The target is a nuclear transport factor 2 family protein from a Myxococcales bacterium.

Target sequence: MTETTHPAVLASMNSAKFAMAGDKQSWLSLFDDDAFLADPVGPSPFDPSGNGQRGKAAIEGFWDKAIGRSKLTIVASQRIPCANTCAAVLQVTNDLGGGKQTVVDMVGIYEVNDAGKLVSLRVHWSWDQLVAQLKAMGMM

Starting nanobody (both chains numbered sequentially): DVQLQASGGGSVQAGGSLRLSCVASQNISRTIILGWYRQVPGSQRERVALIVFDATYYAGSVEGRFTISRDNAKNSIYLQMNNLKPEDSAVYYCRAEKGQFYWGQGTQVTVSS

Co-folded model of the target and the binder:
Amino acid sequence: MTETTHPAVLASMNSAKFAMAGDKQSWLSLFDDDAFLADPVGPSPFDPSGNGQRGKAAIEGFWDKAIGRSKLTIVASQRIPCANTCAAVLQVTNDLGGGKQTVVDMVGIYEVNDAGKLVSLRVHWSWDQLVAQLKAMGMM
Amino acid sequence: DVQLQASGGGSVQAGGSLRLSCVASQNISRTIILGWYRQVPGSQRERVALIVFDATYYAGSVEGRFTISRDNAKNSIYLQMNNLKPEDSAVYYCRAEKGQFYWGQGTQVTVSS
Repeated sequence: MTETTHPAVLASMNSAKFAMAGDKQSWLSLFDDDAFLADPVGPSPFDPSGNGQRGKAAIEGFWDKAIGRSKLTIVASQRIPCANTCAAVLQVTNDLGGGKQTVVDMVGIYEVNDAGKLVSLRVHWSWDQLVAQLKAMGMM
Repeated sequence: DVQLQASGGGSVQAGGSLRLSCVASQNISRTIILGWYRQVPGSQRERVALIVFDATYYAGSVEGRFTISRDNAKNSIYLQMNNLKPEDSAVYYCRAEKGQFYWGQGTQVTVSS
């Protein structure tokens, strides 16, 4: 048997790949129809209630307001599989143009079903860290 | 280059309302940072309200009274100003970020007591 990539690791790799490419349709195809997304986890300006995004229509809305407005470079320092999940340690750079960028450390927890589709994606990062960087650059 | 056209200023009595509009010459639906600033003669422009992605931020002096919004279909940014006070009198400028900052021309707001 040839070595194959763990399905949740593969989902994490493809999520980063399509987000960096700005490929909305391929990124959405990674999710099960009833998938859950929280990015960041808990209450935030992207999700004031903290209840997350359930179903592809809500997940598409998150793409449109966040990833789709961004020019991202995503570097994973670790992808650690466990059961049907992967914990990924990420550094996410958003190129704002004009020599300015934000760099946010993130941990993503990717959970897949037997077909290898994401049923849950929970991403931990600090909105306050993003704001602090924008303020330091005079953008806020 | 992005050209921004601000309008909607005018004279009102204290307690009144105004709605400022800013129309961009280019598509701003993907613009991350949008804002309204104001300036009185002899002072630097001060930040009034910002949109960062979908989050809104306000200067403390206007919080609860002003609302910034965007309408991507109309390529526009708005500032709804309620319960206006004489200290809100200023020239108001919109700003959009697209690699660099682009400013609208000012629109005068005058609030009389």

All structures and changes in binding described here are computational predictions, and none has been checked by experiment.

## Design 1: Y57W

The CDR2 substitution Y57W is expected to reduce affinity sharply. The binder's Tyr57 hydrogen-bonds to target Trp127 and rests against target Met140. Tryptophan keeps only the methionine contact. The missing bond need not be the cause, since the larger indole may simply fit this space poorly. The starting nanobody remains the parent sequence, the best design so far on which the next is built.

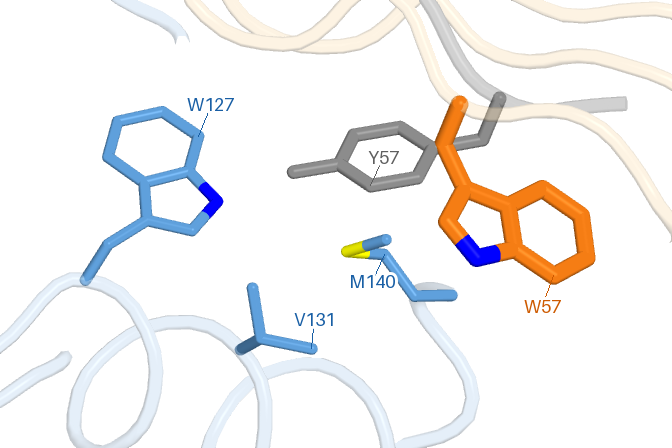
Y57W, with the old side chain in gray, the new one in orange, and target Trp127, Val131 and Met140 in blue. Each close-up shows one of several predicted models, with close polar atoms joined by dashes; a bond that most other predictions lack is treated as absent in the text.

## Design 2: F101L

With F101L in CDR3, predicted binding is essentially unchanged. Phe101 lies against target Met139, whereas leucine makes no consistent contact with the target. The ring therefore seems to contribute little. The parent sequence is retained.

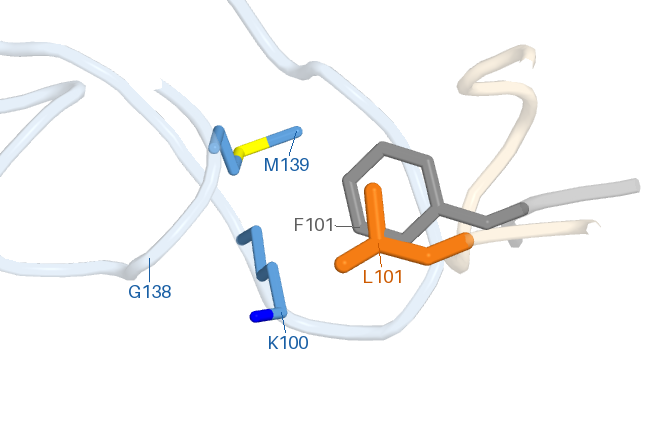
F101L near target Lys100, Gly138 and Met139.

## Design 3: V52G

V52G, in CDR2, is predicted to diminish binding severely. Val52 provides a nonpolar surface for target Met140. The glycine variant cannot be placed reliably on the target, so its contacts are unknown. Removing the side chain plausibly leaves a gap and loosens the backbone. Valine stays.

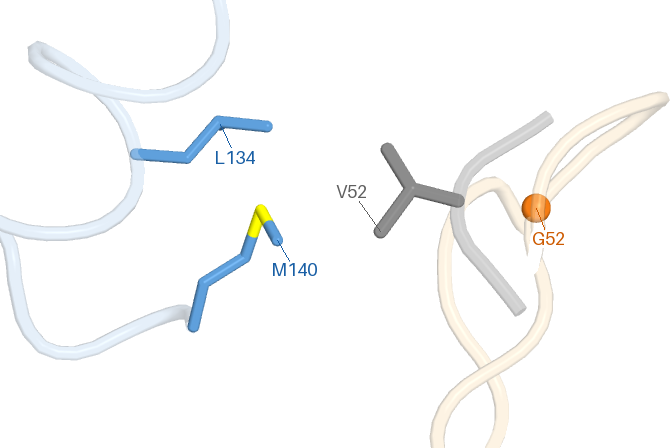
V52G, overlaid on the parent's pose, with target Leu134 and Met140.

## Design 4: L50R

Predicted binding is greatly reduced by L50R in CDR2. Leu50 also contacts target Met140. Arginine preserves that contact and adds a hydrogen bond to the methionine's backbone. One extra bond may not repay the cost of bringing a charge into greasy surroundings, especially as the binder's Arg47 already bonds to the same residue. Leucine is kept.

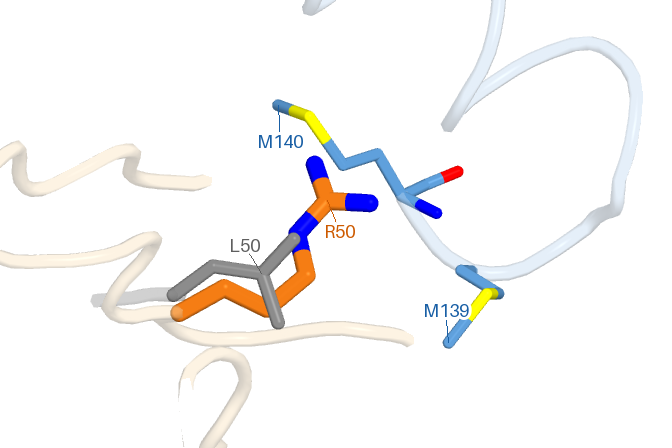
L50R beside target Met139 and Met140.

## Design 5: F53E and E97V

Together, F53E in CDR2 and E97V in CDR3 are expected to reduce affinity drastically. In the parent, Phe53 sits against target Phe46, Ala66 and Arg69, and Glu97 against target Met139. The variant has no dependable modelled binding position. Putting a carboxylate in a largely nonpolar site is a reasonable suspect, but the two effects cannot be separated. Neither substitution is adopted.

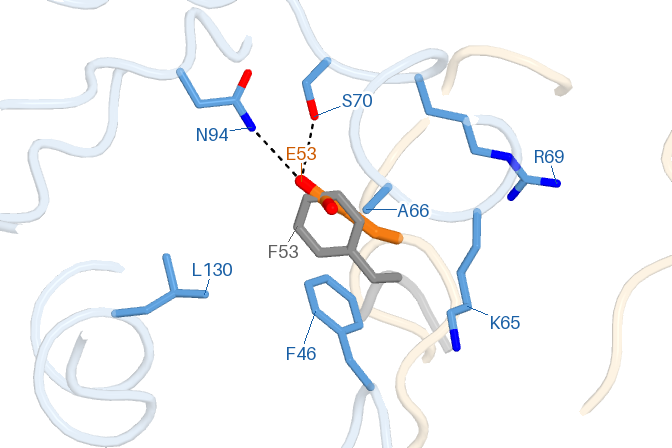
F53E among target Phe46, Lys65, Ala66, Arg69, Ser70, Asn94 and Leu130.

## Design 6: R30K and T31I

The CDR1 pair R30K and T31I is predicted to boost binding. Arg30 donates a hydrogen bond to the backbone of target Gly68, while lysine only brushes Gly68 and Arg69. At binder position 31, threonine and isoleucine both just reach target Arg69. These contacts do not explain the gain, and neither substitution can be credited alone. Both enter the parent sequence.

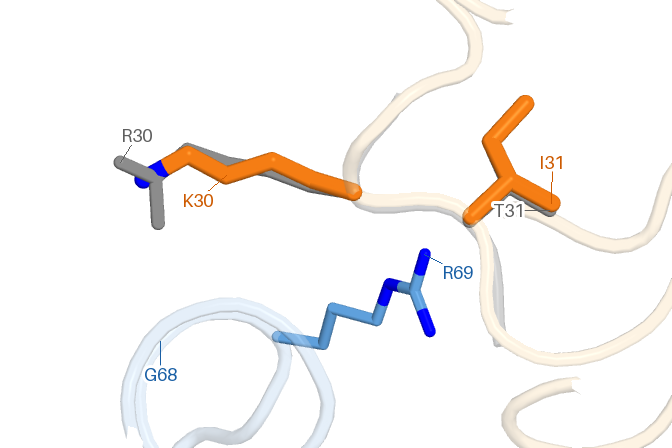
R30K and T31I next to target Gly68 and Arg69.

## Design 7: S29R

S29R in CDR1 leaves predicted binding about the same. Serine and arginine each hydrogen-bond to target Arg69 through their own backbone. A main-chain bond can survive a very different side chain, which probably explains the tolerance. Ser29 is retained.

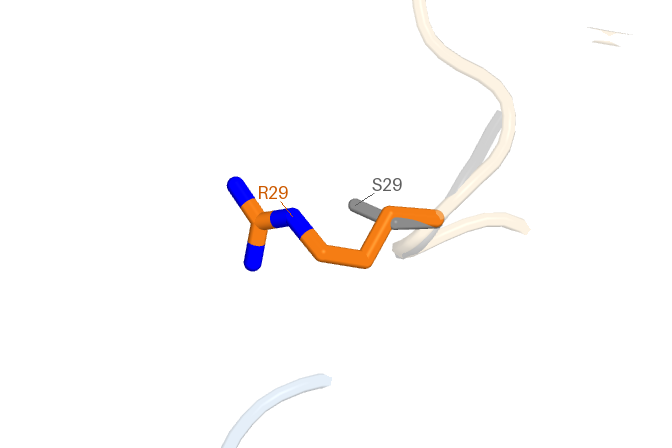
S29R, with no target residue near enough to be drawn.

## Design 8: I32R

I32R, also in CDR1, is predicted to diminish binding greatly. Ile32 leans against target Arg69. Arginine instead touches target Leu96 and hydrogen-bonds to the backbones of both residues. Elsewhere, the binder's Lys30 gains a bond to target Gly68, but its Phe53 loses a contact that the current parent makes with target Leu130. Positive charge near Arg69 and disturbed nonpolar packing may outweigh the new bonds. Isoleucine stays.

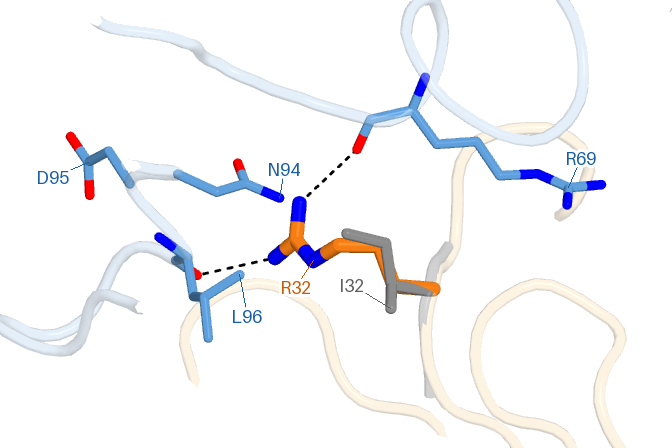
I32R with target Arg69, Asn94, Asp95 and Leu96.

## Design 9: R95F

R95F in CDR3 is expected to reduce affinity. Arg95 only grazes target Met139 in this parent, although it hydrogen-bonds to that residue's backbone in the starting model. Phenylalanine cannot donate such a bond and makes no lasting target contact. The binder's Phe53 again loses touch with target Leu130, so the effect may be partly indirect. The substitution is dropped.

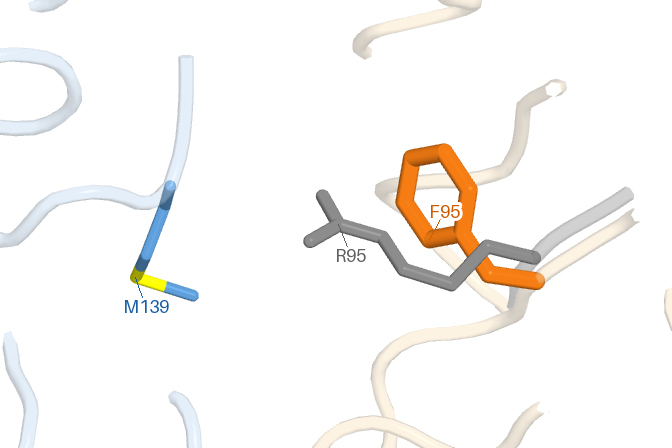
R95F near target Met139.

## Design 10: D54E

Predicted binding is improved by D54E in CDR2. Asp54 forms a salt bridge with target Arg69. Glutamate keeps the bridge and also nestles against target Pro45, Phe46 and Lys65, while the binder's Lys30 gains a hydrogen bond to the backbone of target Gly68. The extra methylene appears to let the side chain cover more surface without giving up its charge partner. Glu54 joins the parent sequence.

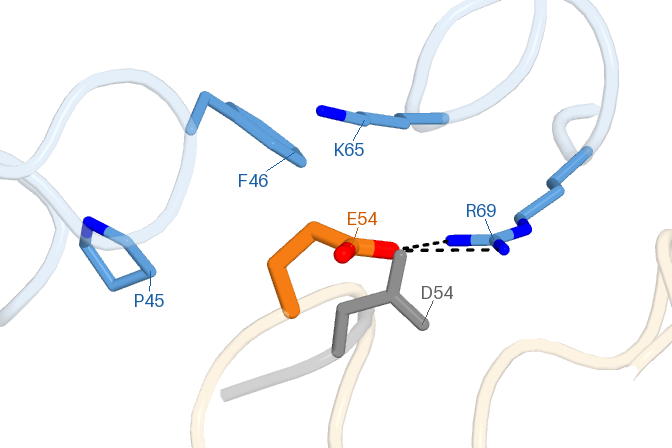
D54E with target Pro45, Phe46, Lys65 and Arg69.

## Design 11: I33E and G99D

When I33E in CDR1 is combined with G99D in CDR3, predicted binding is severely reduced. In the parent, Ile33 contacts target Met139, and Gly99 makes a backbone-to-backbone hydrogen bond with target Leu96. No trustworthy arrangement emerges for the variant complex. A charge against methionine could be costly, as could a side chain where the loop had none, and either or both may be responsible. The parent is unchanged.

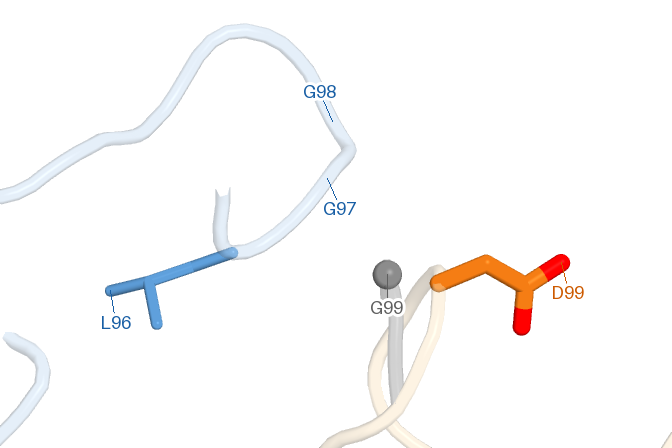
G99D, overlaid on the parent's pose, with target Leu96, Gly97 and Gly98.

## Design 12: F53I

The CDR2 substitution F53I is predicted to diminish binding sharply. Phe53 now spans five target residues: Phe46, Ala66, Arg69, Trp127 and Leu130. Isoleucine reaches only Phe46 and Trp127, and a new contact between the binder's Ile32 and target Leu96 does not compensate. Hydrophobicity alone seems insufficient here, and the site probably needs the length and flat face of the ring. Phenylalanine is kept.

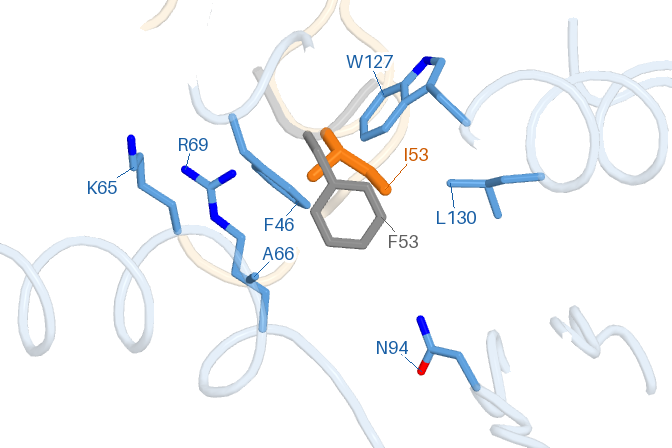
F53I among target Phe46, Lys65, Ala66, Arg69, Asn94, Trp127 and Leu130.

## Design 13: G99L

A large loss of affinity is expected from G99L in CDR3. The backbone bond from Gly99 to target Leu96 disappears, and leucine makes only glancing contact with target Gly97. The binder's Lys30 also loses its bond to target Gly68, while its Arg47 gains one to the backbone of target Gly138. Both variants that replace Gly99 fare poorly, suggesting that this loop needs glycine's small size or conformational freedom. Glycine stays.

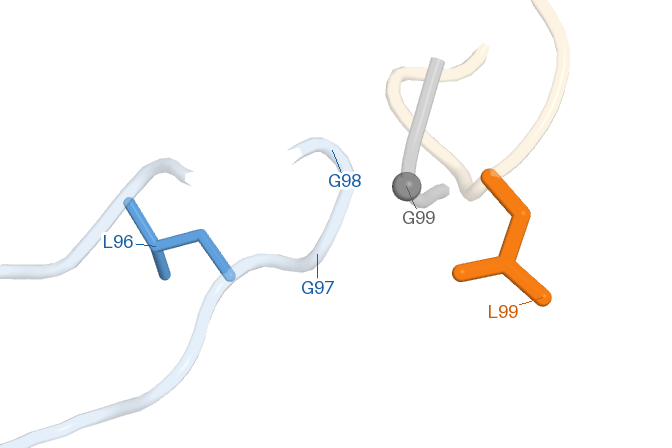
G99L beside target Leu96, Gly97 and Gly98.

## Design 14: F101D

F101D in CDR3 is expected to enhance affinity. In this parent, Phe101 only skims target Lys100 and Met139, and aspartate has no persistent target contact. Two hydrogen bonds are even lost, from binder Lys30 to target Gly68 and from binder Gly99 to target Leu96, so neither seems essential.

The contacts do not account for the improvement. Since leucine at this position made no difference in an earlier parent, the negative charge may matter, perhaps through longer-range attraction to target Lys100. Asp101 is carried forward.

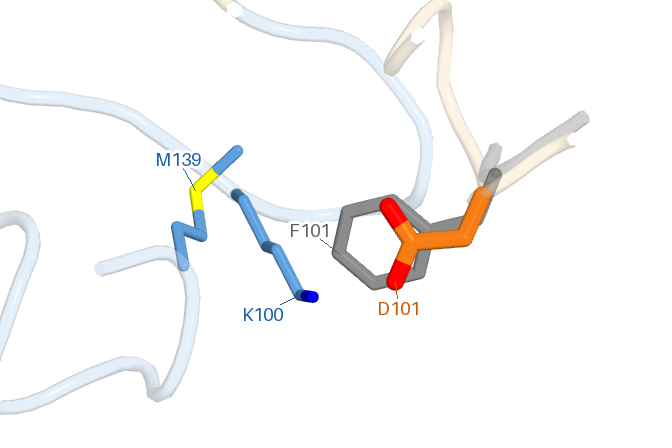
F101D near target Lys100 and Met139.

## Design 15: Y57F

Predicted binding is virtually unchanged by Y57F in CDR2. Removing the hydroxyl eliminates the hydrogen bond to target Trp127, but the ring still meets target Met140 and now touches Val131. The bond thus appears replaceable, which supports the idea that tryptophan fared poorly here because of its size or shape. Tyr57 remains in the parent.

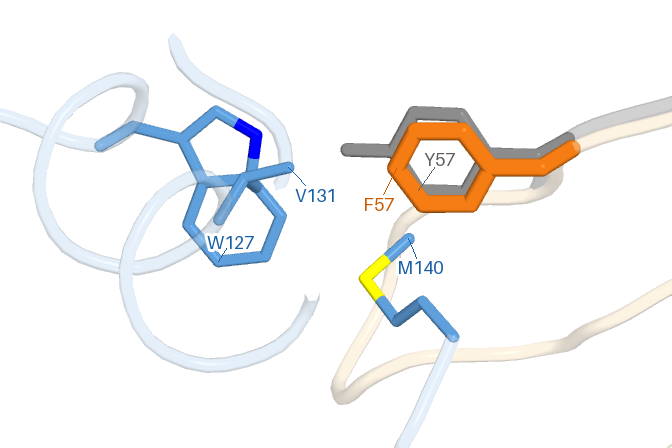
Y57F with target Trp127, Val131 and Met140.

## Design 16: K30L and E97Y

K30L in CDR1 together with E97Y in CDR3 has no appreciable effect on predicted binding. Lys30 lies along target Arg69, whereas leucine only brushes Gly68 and Arg69. Tyrosine keeps the contact of Glu97 with target Met139, adds one with target Leu96, and hydrogen-bonds to the backbone of target Gly97. A loss at one site may offset a gain at the other, or both may be neutral. Neither is carried forward.

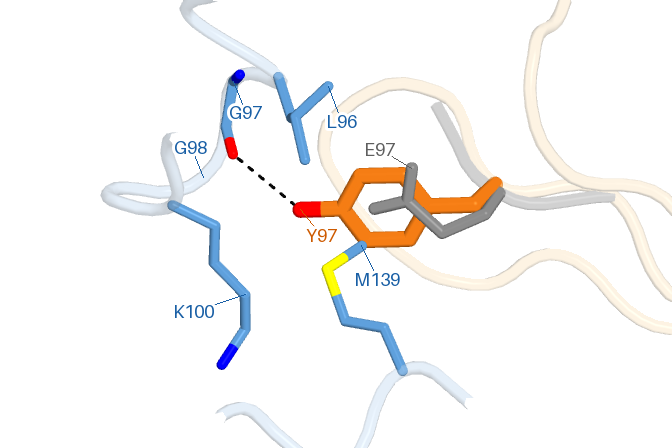
E97Y with target Leu96, Gly97, Gly98, Lys100 and Met139.

## The final design and what the target favors

The best sequence is design 14, which carries R30K, T31I, D54E and F101D. Its interface is modelled with confidence, and its predicted binding is much better than that of the starting nanobody.

Final sequence: DVQLQASGGGSVQAGGSLRLSCVASQNISKIIILGWYRQVPGSQRERVALIVFEATYYAGSVEGRFTISRDNAKNSIYLQMNNLKPEDSAVYYCRAEKGQDYWGQGTQVTVSS

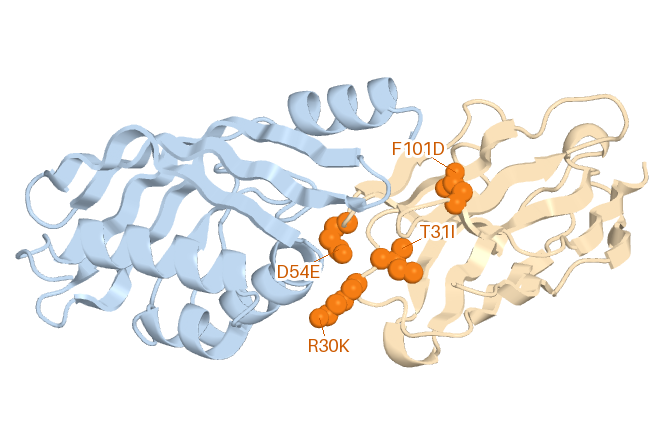
The whole final complex, with the target in pale blue, the binder in pale orange and the side chains that differ from the start as orange spheres.

The predictions favor an interface centered on CDR2. The binder's Phe53 supplies an aromatic ring to the site formed by target Phe46, Ala66, Arg69, Trp127 and Leu130. Beside it, glutamate is preferred to aspartate at position 54, pairing with target Arg69 while covering neighboring surface. Nonpolar Ile32 flanks the same arginine.

Target Met140 is best met by nonpolar Leu50 and Val52 and a single aromatic ring, tyrosine or phenylalanine, at position 57, with Arg47 bonding to its backbone. Target Met139 is held by the binder's Ile33, Glu97 and Arg95, the last through a hydrogen bond to the methionine's backbone. Glycine is favored at binder position 99 and aspartate at 101, and position 29 accepts serine or arginine.

The predictions disfavor arginine at binder positions 32 and 50, smaller side chains at 52 and 53, tryptophan at 57, phenylalanine at 95 and bulk at 99. For this target, a close fit appears to matter more than additional hydrogen bonds.